The target is a bacterial protein containing a DUF1330 domain. The site is a mostly helical surface with some adjoining loops, and a 72-residue minibinder lies against it using its first two helices.

Target sequence: MFHPETPPGARAHLAHRTPRPWQSAAMAIDPTGADMKAFLGAAPDEPVTMLNLLRFVEGGRARYDEYIAHFRRTSERFGAQVVYYGYGGAPVVAEQGQDWDAVLLVHYPSRRAFSDMVRDPEYQQGTHLRTEALVEAVLQPTTPAP

Starting binder: QKLSEAAKRQLQQIYNILVVYMDEDDPSDEEVEERIDKYEEALKAAGDADPEEISEAFKELRKKVREARAAQ

Structure prediction before any mutation:
């Protein structure tokens, strides 16, 4: 009674029979208050480079580029530095769902600086551009390897 | 409201930020209201949506904030 190996965790969310749309939609693209609280609580004063893995809607690259212009203008006073922004090509090695349309790396002098930027009304003025551009995103803190 | 889905998610994000602000910073009622006013002003200045629709959405947001504060 065995079938070929498929990673169970990677396939659990393929069962659309019992969706949790309000939770899934909110958590997939925009951070929640609980997400931000957990993020800050871990290391509020440490520098962080935020990894963004982005999947666009149709036409979304142009919308996201508008968001990037807004981001660059409104994030500077918080010390944000774009380390890298690049468009994804066809992956050389990837499992299903591991390809991305763009990768953005942004360095912040502290996790608190990132949180202060997110809370800033001028930054929030253009966040709909980001939301409109994306069907899926990962936003993940990273620290330099030794 | 006639706001786009993206604008509705933006307002939800602002609400979530305010909930954290109220929980962690213990602001006065005046400080909370001033912060909400700044968000409303910023979204109106963007020019992407009808200012009257933004005002109506923020009326509802203020109601939700008052309810969240009373429940604390």
């Amino acid at each position: 009674m065995f079938h070929p190996e498929t990673p169970p965790g990677a396939r659990a969310h393929l069962a659309h029979r019992t969706p949790r749309p309000w939770q899934s939609a909110a958590m997939a693209i925009d951070p929640t208050g609980a997400d931000m609280k957990a993020f800050l609580g871990a290391a509020p004063d440490e520098p962080v480079t935020m990894l963004n893995l982005l999947r666009f809607v149709e036409g979304g690259r142009a919308r996201y580029d508008e968001y990037i212009a807004h981001f660059r203008r409104t994030s500077e006073r918080f010390g944000a530095q774009v380390v890298y922004y690049g468009y994804g090509g066809a992956p050389v090695v990837a499992e299903q769902g591991q390809d991305w349309d763009a990768v953005l790396l942004v360095h912040y002098p502290s996790r608190r600086a990132f949180s202060d930027m997110v809370r800033d009304p001028e930054y929030q003025q253009g966040t709909h551009l980001r939301t409109e551009a994306l069907v899926e995103a990962v936003l993940q803190p990273t620290t330099p390897a030794p | 409201q006639k706001l786009s889905e993206a604008a509705k998610r933006q307002l939800q994000q602002i609400y979530n930020i305010l909930v954290v602000y109220m929980d962690e910073d213990d602001p006065s009622d005046e400080e909370v209201e001033e912060r909400i006013d700044k968000y409303e002003e910023a979204l109106k200045a963007a020019g992407d949506a009808d200012p009257e629709e933004i005002s109506e959405a923020f009326k509802e947001l203020r109601k939700k904030v008052r309810e969240a504060r009373a429940a604390q």

All structures and binding outcomes here are computational estimates, and none has been measured. Each mutant is built on the best design so far and compared with it.

## Mutant 1: Q10H

Binder Q10, in helix 1, hydrogen-bonds to target T127 and the backbone of Q124 and Q125. The swap is predicted to benefit binding and is carried forward. Histidine keeps the bonds to target T127 and the Q124 backbone, and trades the Q125 bond for one to the Q124 side chain. Its rigid ring may hold this network better than flexible glutamine.

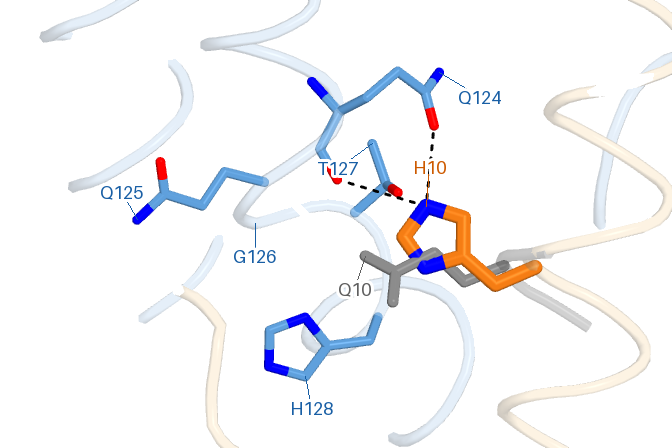
Q10H beside target Q124 to H128, with the old side chain gray, the new one orange and target residues blue. The close-ups each come from a single predicted structure, whose polar contacts are dashed; the discussion ignores those that don't recur across predictions.

## Mutant 2: H10Q and N16Y

This undoes the histidine and puts tyrosine at helix 1's N16, which rests against target T32. Predicted affinity sinks far below the best design so far. No reliable bound structure emerges, and the two effects cannot be separated.

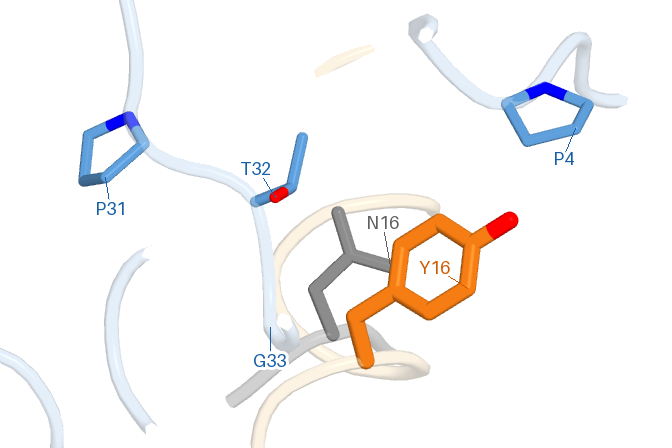
N16Y laid onto the earlier pose, near target P31, T32 and G33.

## Mutant 3: A42L

Binder A42, in helix 2, sits against target Q125. The leucine version is modelled as a much looser binder, with no dependable placement on the target. Perhaps there is too little room for a branched side chain.

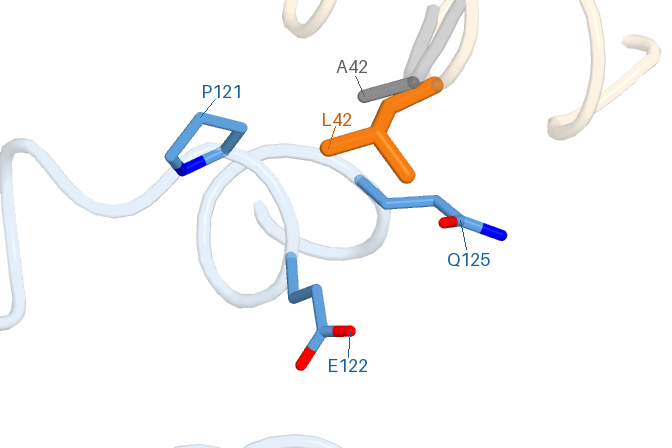
A42L laid onto the earlier pose, near target P121, E122 and Q125.

## Mutant 4: M22P and L43F

Neither binder M22, in the loop after helix 1, nor L43, in helix 2, touches the target steadily. Predicted affinity improves greatly, and both swaps stay. P22 only grazes target R119 and F43 makes no steady contact, but the binder shifts and its Y21 now lies against target G33, M36 and K37. Proline may stiffen the loop, or phenylalanine may repack the binder's core. Neither is tested alone.

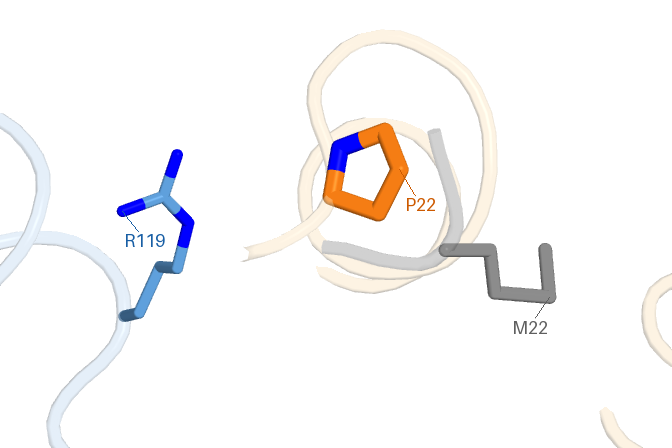
M22P beside target R119.

## Mutant 5: I17N and E24W

Helix 1's I17 nestles against target V118, R119 and Q124, while binder loop residue E24 forms a salt bridge with target R112. The pair is predicted to be highly detrimental, and no trustworthy complex results. Losing either the hydrophobic contact or the charge pair could be responsible.

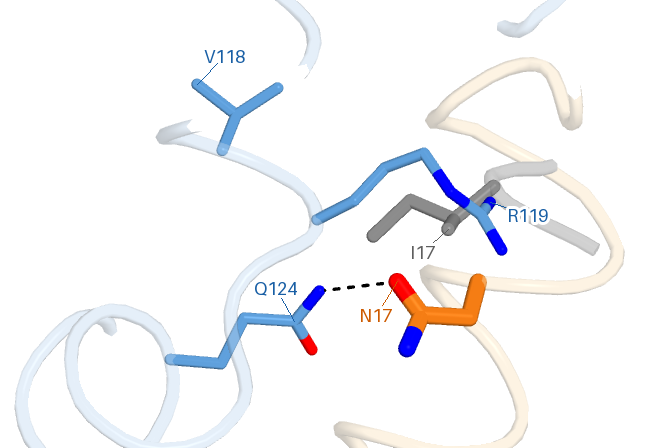
I17N with target V118, R119 and Q124.

## Mutant 6: A42N

The binder's alanine against target Q125 now becomes asparagine. Computed affinity falls far below the best design so far. N42 still touches target Q125 and adds a hydrogen bond to the P121 backbone, but the binder moves and its Q13 loses a bond to the backbone of target P31. As with leucine, extra size may be the problem.

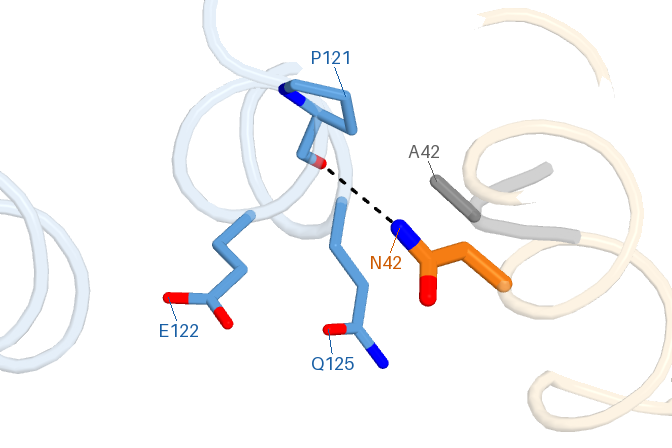
A42N with target P121, E122 and Q125.

## Mutant 7: A7R

Binder A7, early in helix 1, has no steady target contact. This mutant is predicted to bind more tightly and becomes the best design so far. Arginine lies against target H128 and hydrogen-bonds to it, while binder A6 gains contact with target T131 and E132. The long side chain probably helps by reaching a partner that alanine cannot.

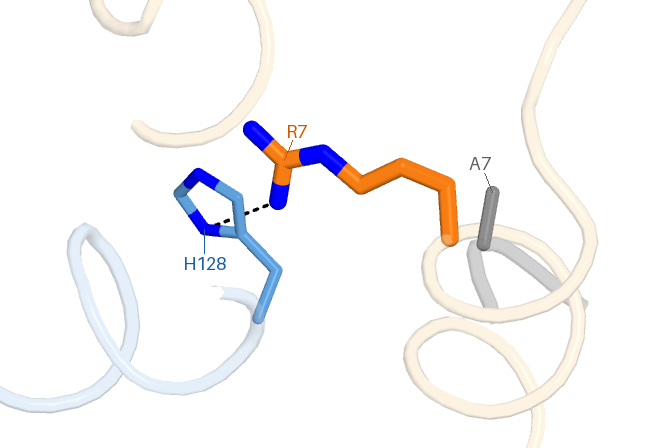
A7R beside target H128.

## Mutant 8: R7F and I17L

These swaps replace the arginine bonded to target H128 and the isoleucine against target V118, R119 and Q124. Predicted affinity is sharply reduced, with no credible bound arrangement. Phenylalanine cannot make arginine's hydrogen bond, and leucine branches differently from isoleucine, so either could matter.

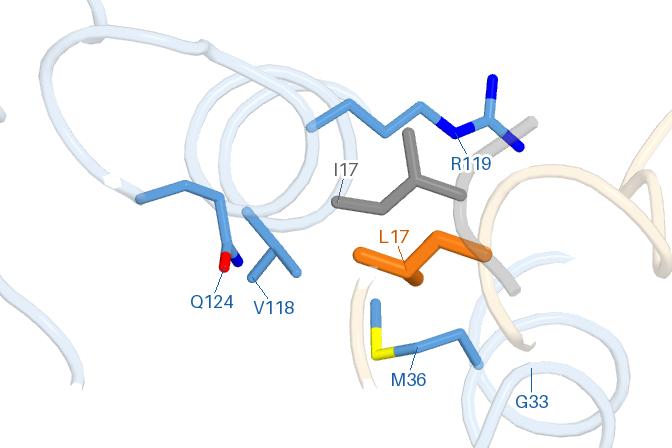
I17L among target G33, M36, V118, R119 and Q124.

## Mutant 9: A46G

Binder A46, in helix 2, only brushes target H128. The swap is predicted to be neutral and is not kept. Glycine makes no steady contact, which suggests the methyl group adds little.

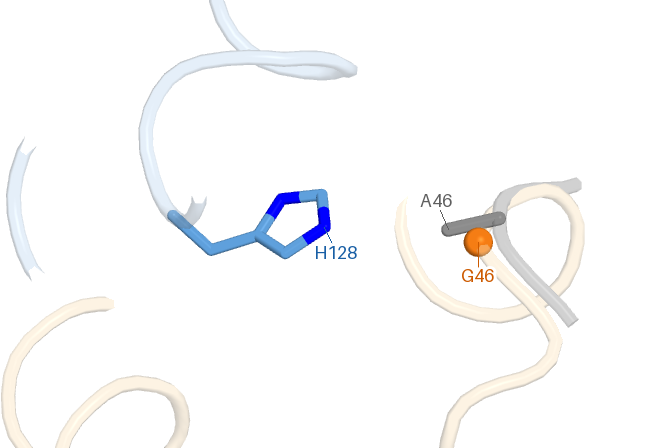
A46G near target H128.

## Mutant 10: E24F

Binder E24 pairs with the positive charge of target R112. With phenylalanine there, modelled affinity drops below the best design so far. The ring touches target L40, P44 and R112, but this apparently does not repay the lost salt bridge. Binder Q13 also loses its bond to the target P31 backbone.

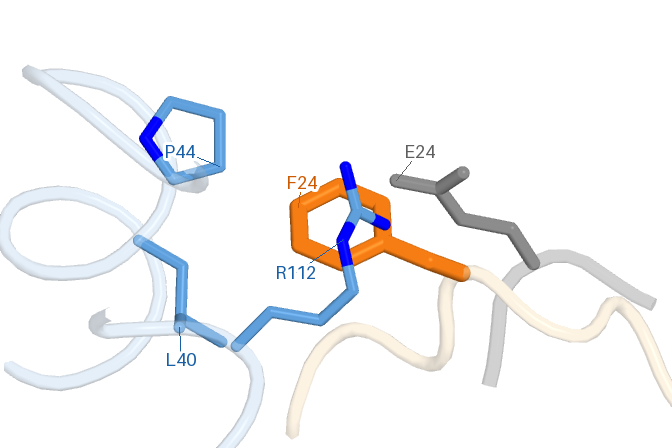
E24F with target L40, P44 and R112.

## Mutant 11: N16Y and A42Y

Binder N16 rests on target G33, and binder A42 on target Q125. The double tyrosine is expected to bind much more loosely. Y16 covers target T32 and G33, and Y42 covers target P121, E122 and Q125, yet binder V20 and Y21 both lose target K37. One or both rings may prop the surfaces apart.

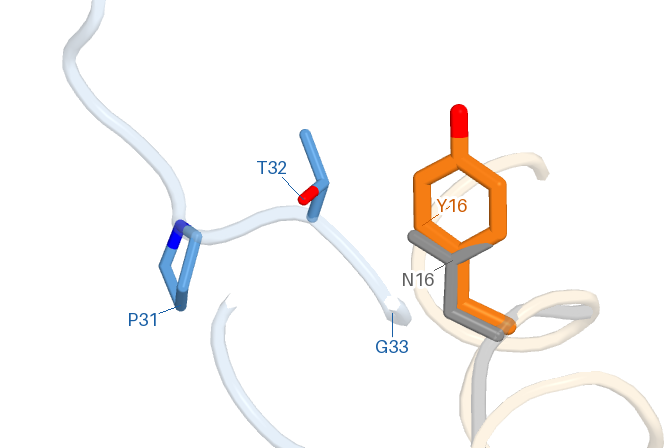
N16Y beside target P31, T32 and G33.

## Mutant 12: H10Q and E24F

Binder H10 bonds to target Q124 and T127, and binder E24 to target R112. Computed affinity after both swaps is greatly reduced. F24 makes the same contacts as before, and Q10 lacks the bond to target Q124's side chain. Since E24F alone costs less, the histidine appears to matter here too.

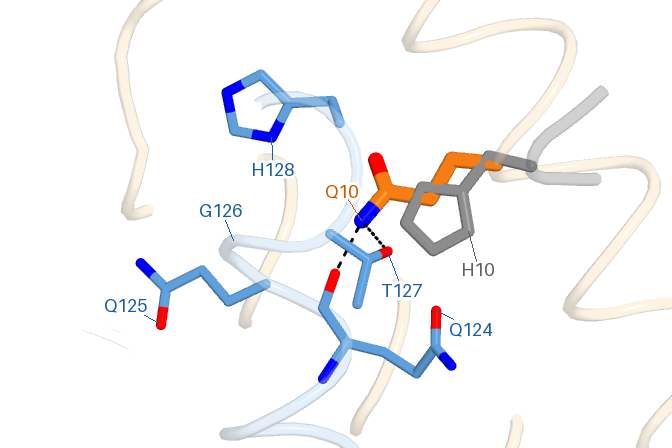
H10Q beside target Q124 to H128.

## Mutant 13: I14Q and K38F

Helix 1's I14 touches target Q124, and helix 2's K38 touches target P121. Together the swaps are predicted to harm binding badly. F38 stays on target P121, but Q14 only skims target D30, P31 and Q124, and the binder shifts. Weaker hydrophobic packing at position 14 is plausible, though the new ring could also contribute.

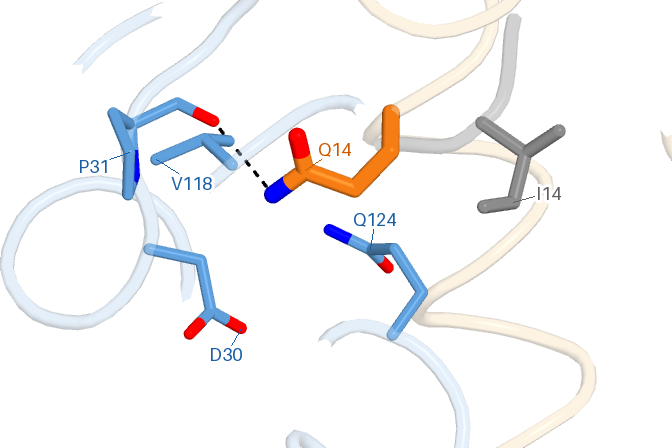
I14Q among target D30, P31, V118 and Q124.

## Mutant 14: Y21L

Binder loop residue Y21 spans target G33, M36, K37 and V118, and its backbone bonds to target R119. Predicted affinity ends up far below the best design so far. Leucine touches only target M36 and R119, and the backbone bond disappears. This patch probably needs the breadth of an aromatic ring.

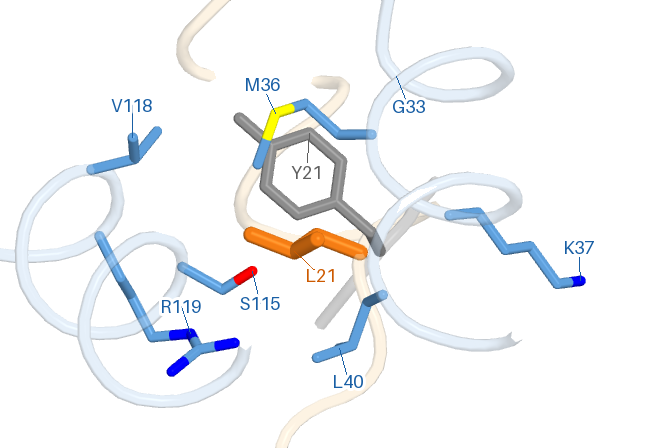
Y21L among target G33, M36, K37, V118 and R119.

## Mutant 15: N16Y and V20G

Both helix 1 residues lie against target G33, and V20 also meets target K37. The model points to a far looser binder and cannot place it reliably. Glycine removes packing and may weaken the helix, while tyrosine may crowd the interface. Every mutant with N16Y fares badly, but each also carries another swap.

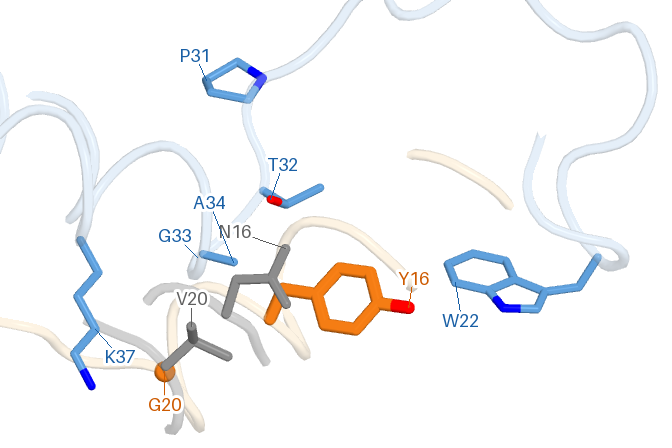
N16Y and V20G near target P31 to A34 and K37.

## Mutant 16: I14M

Binder I14, against target Q124, now changes alone. Predicted affinity is much reduced. Methionine still touches that glutamine, but the binder shifts and its Y39 loses packing against target R119 and Q124. Isoleucine's compact, branched shape may brace this region in a way that neither methionine nor glutamine can.

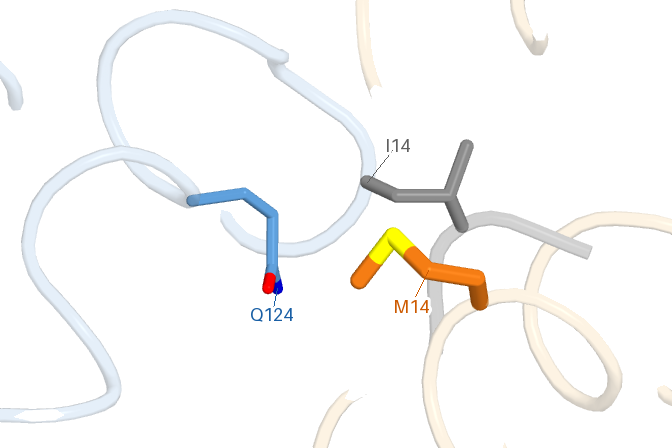
I14M beside target Q124.

## Mutant 17: D23E

Binder loop residue D23 sits near another negative charge, target D116. The swap is computed to be neutral for binding, so aspartate stays. Glutamate touches target R119 instead, while binder Y39 loses its packing there, and these changes may cancel.

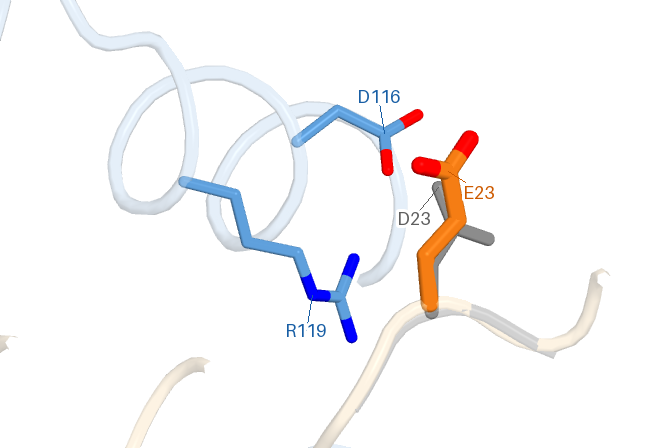
D23E with target D116 and R119.

## Mutant 18: R7A and H10Q

This reverts the arginine bonded to target H128 and the histidine bonded to target Q124 and T127. Predicted affinity falls far below the best design so far, and no convincing complex forms. That fits the earlier gain from each residue, though their shares here are unknown.

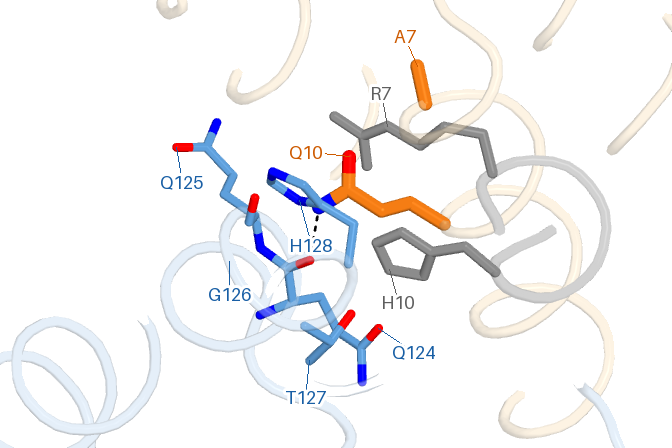
H10Q and R7A beside target Q124 to H128.

## What this target wants

The best design overall carries A7R, Q10H, M22P and L43F, and is predicted to bind far better than the start.

Final binder: QKLSEARKRHLQQIYNILVVYPDEDDPSDEEVEERIDKYEEAFKAAGDADPEEISEAFKELRKKVREARAAQ

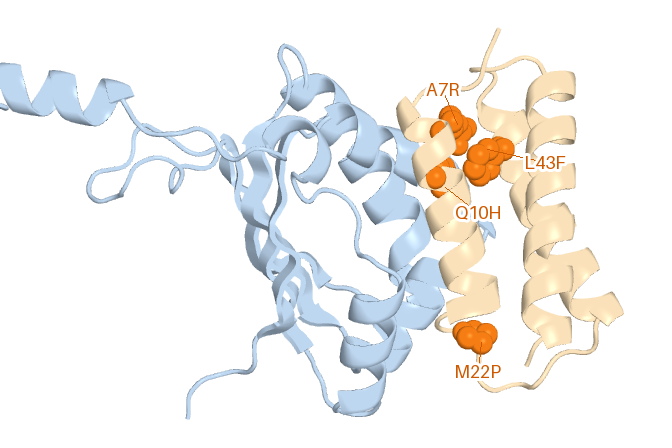
The final complex, with the target pale blue, the binder pale orange and side chains that differ from the start as orange spheres.

The predictions favor hydrogen-bonding side chains early in helix 1: arginine at 7 for target H128, and histidine at 10 for target Q124 and T127. Further along they favor shaped hydrophobic packing, with isoleucine at 14 against target Q124 and tyrosine at 21 across target G33, M36, K37 and V118. Binder I17 and V20 look important too, though they change only in double mutants. Glutamate at 24 suits target R112, and binder P22 and F43 are favored as a pair despite little direct contact.

The predictions argue against enlarging binder A42, trading the salt bridge at 24 for an aromatic ring, or assuming that another hydrophobic residue will do at 14 or 21. Tyrosine at 16 is suspect, while the small changes at 23 and 46 make little predicted difference.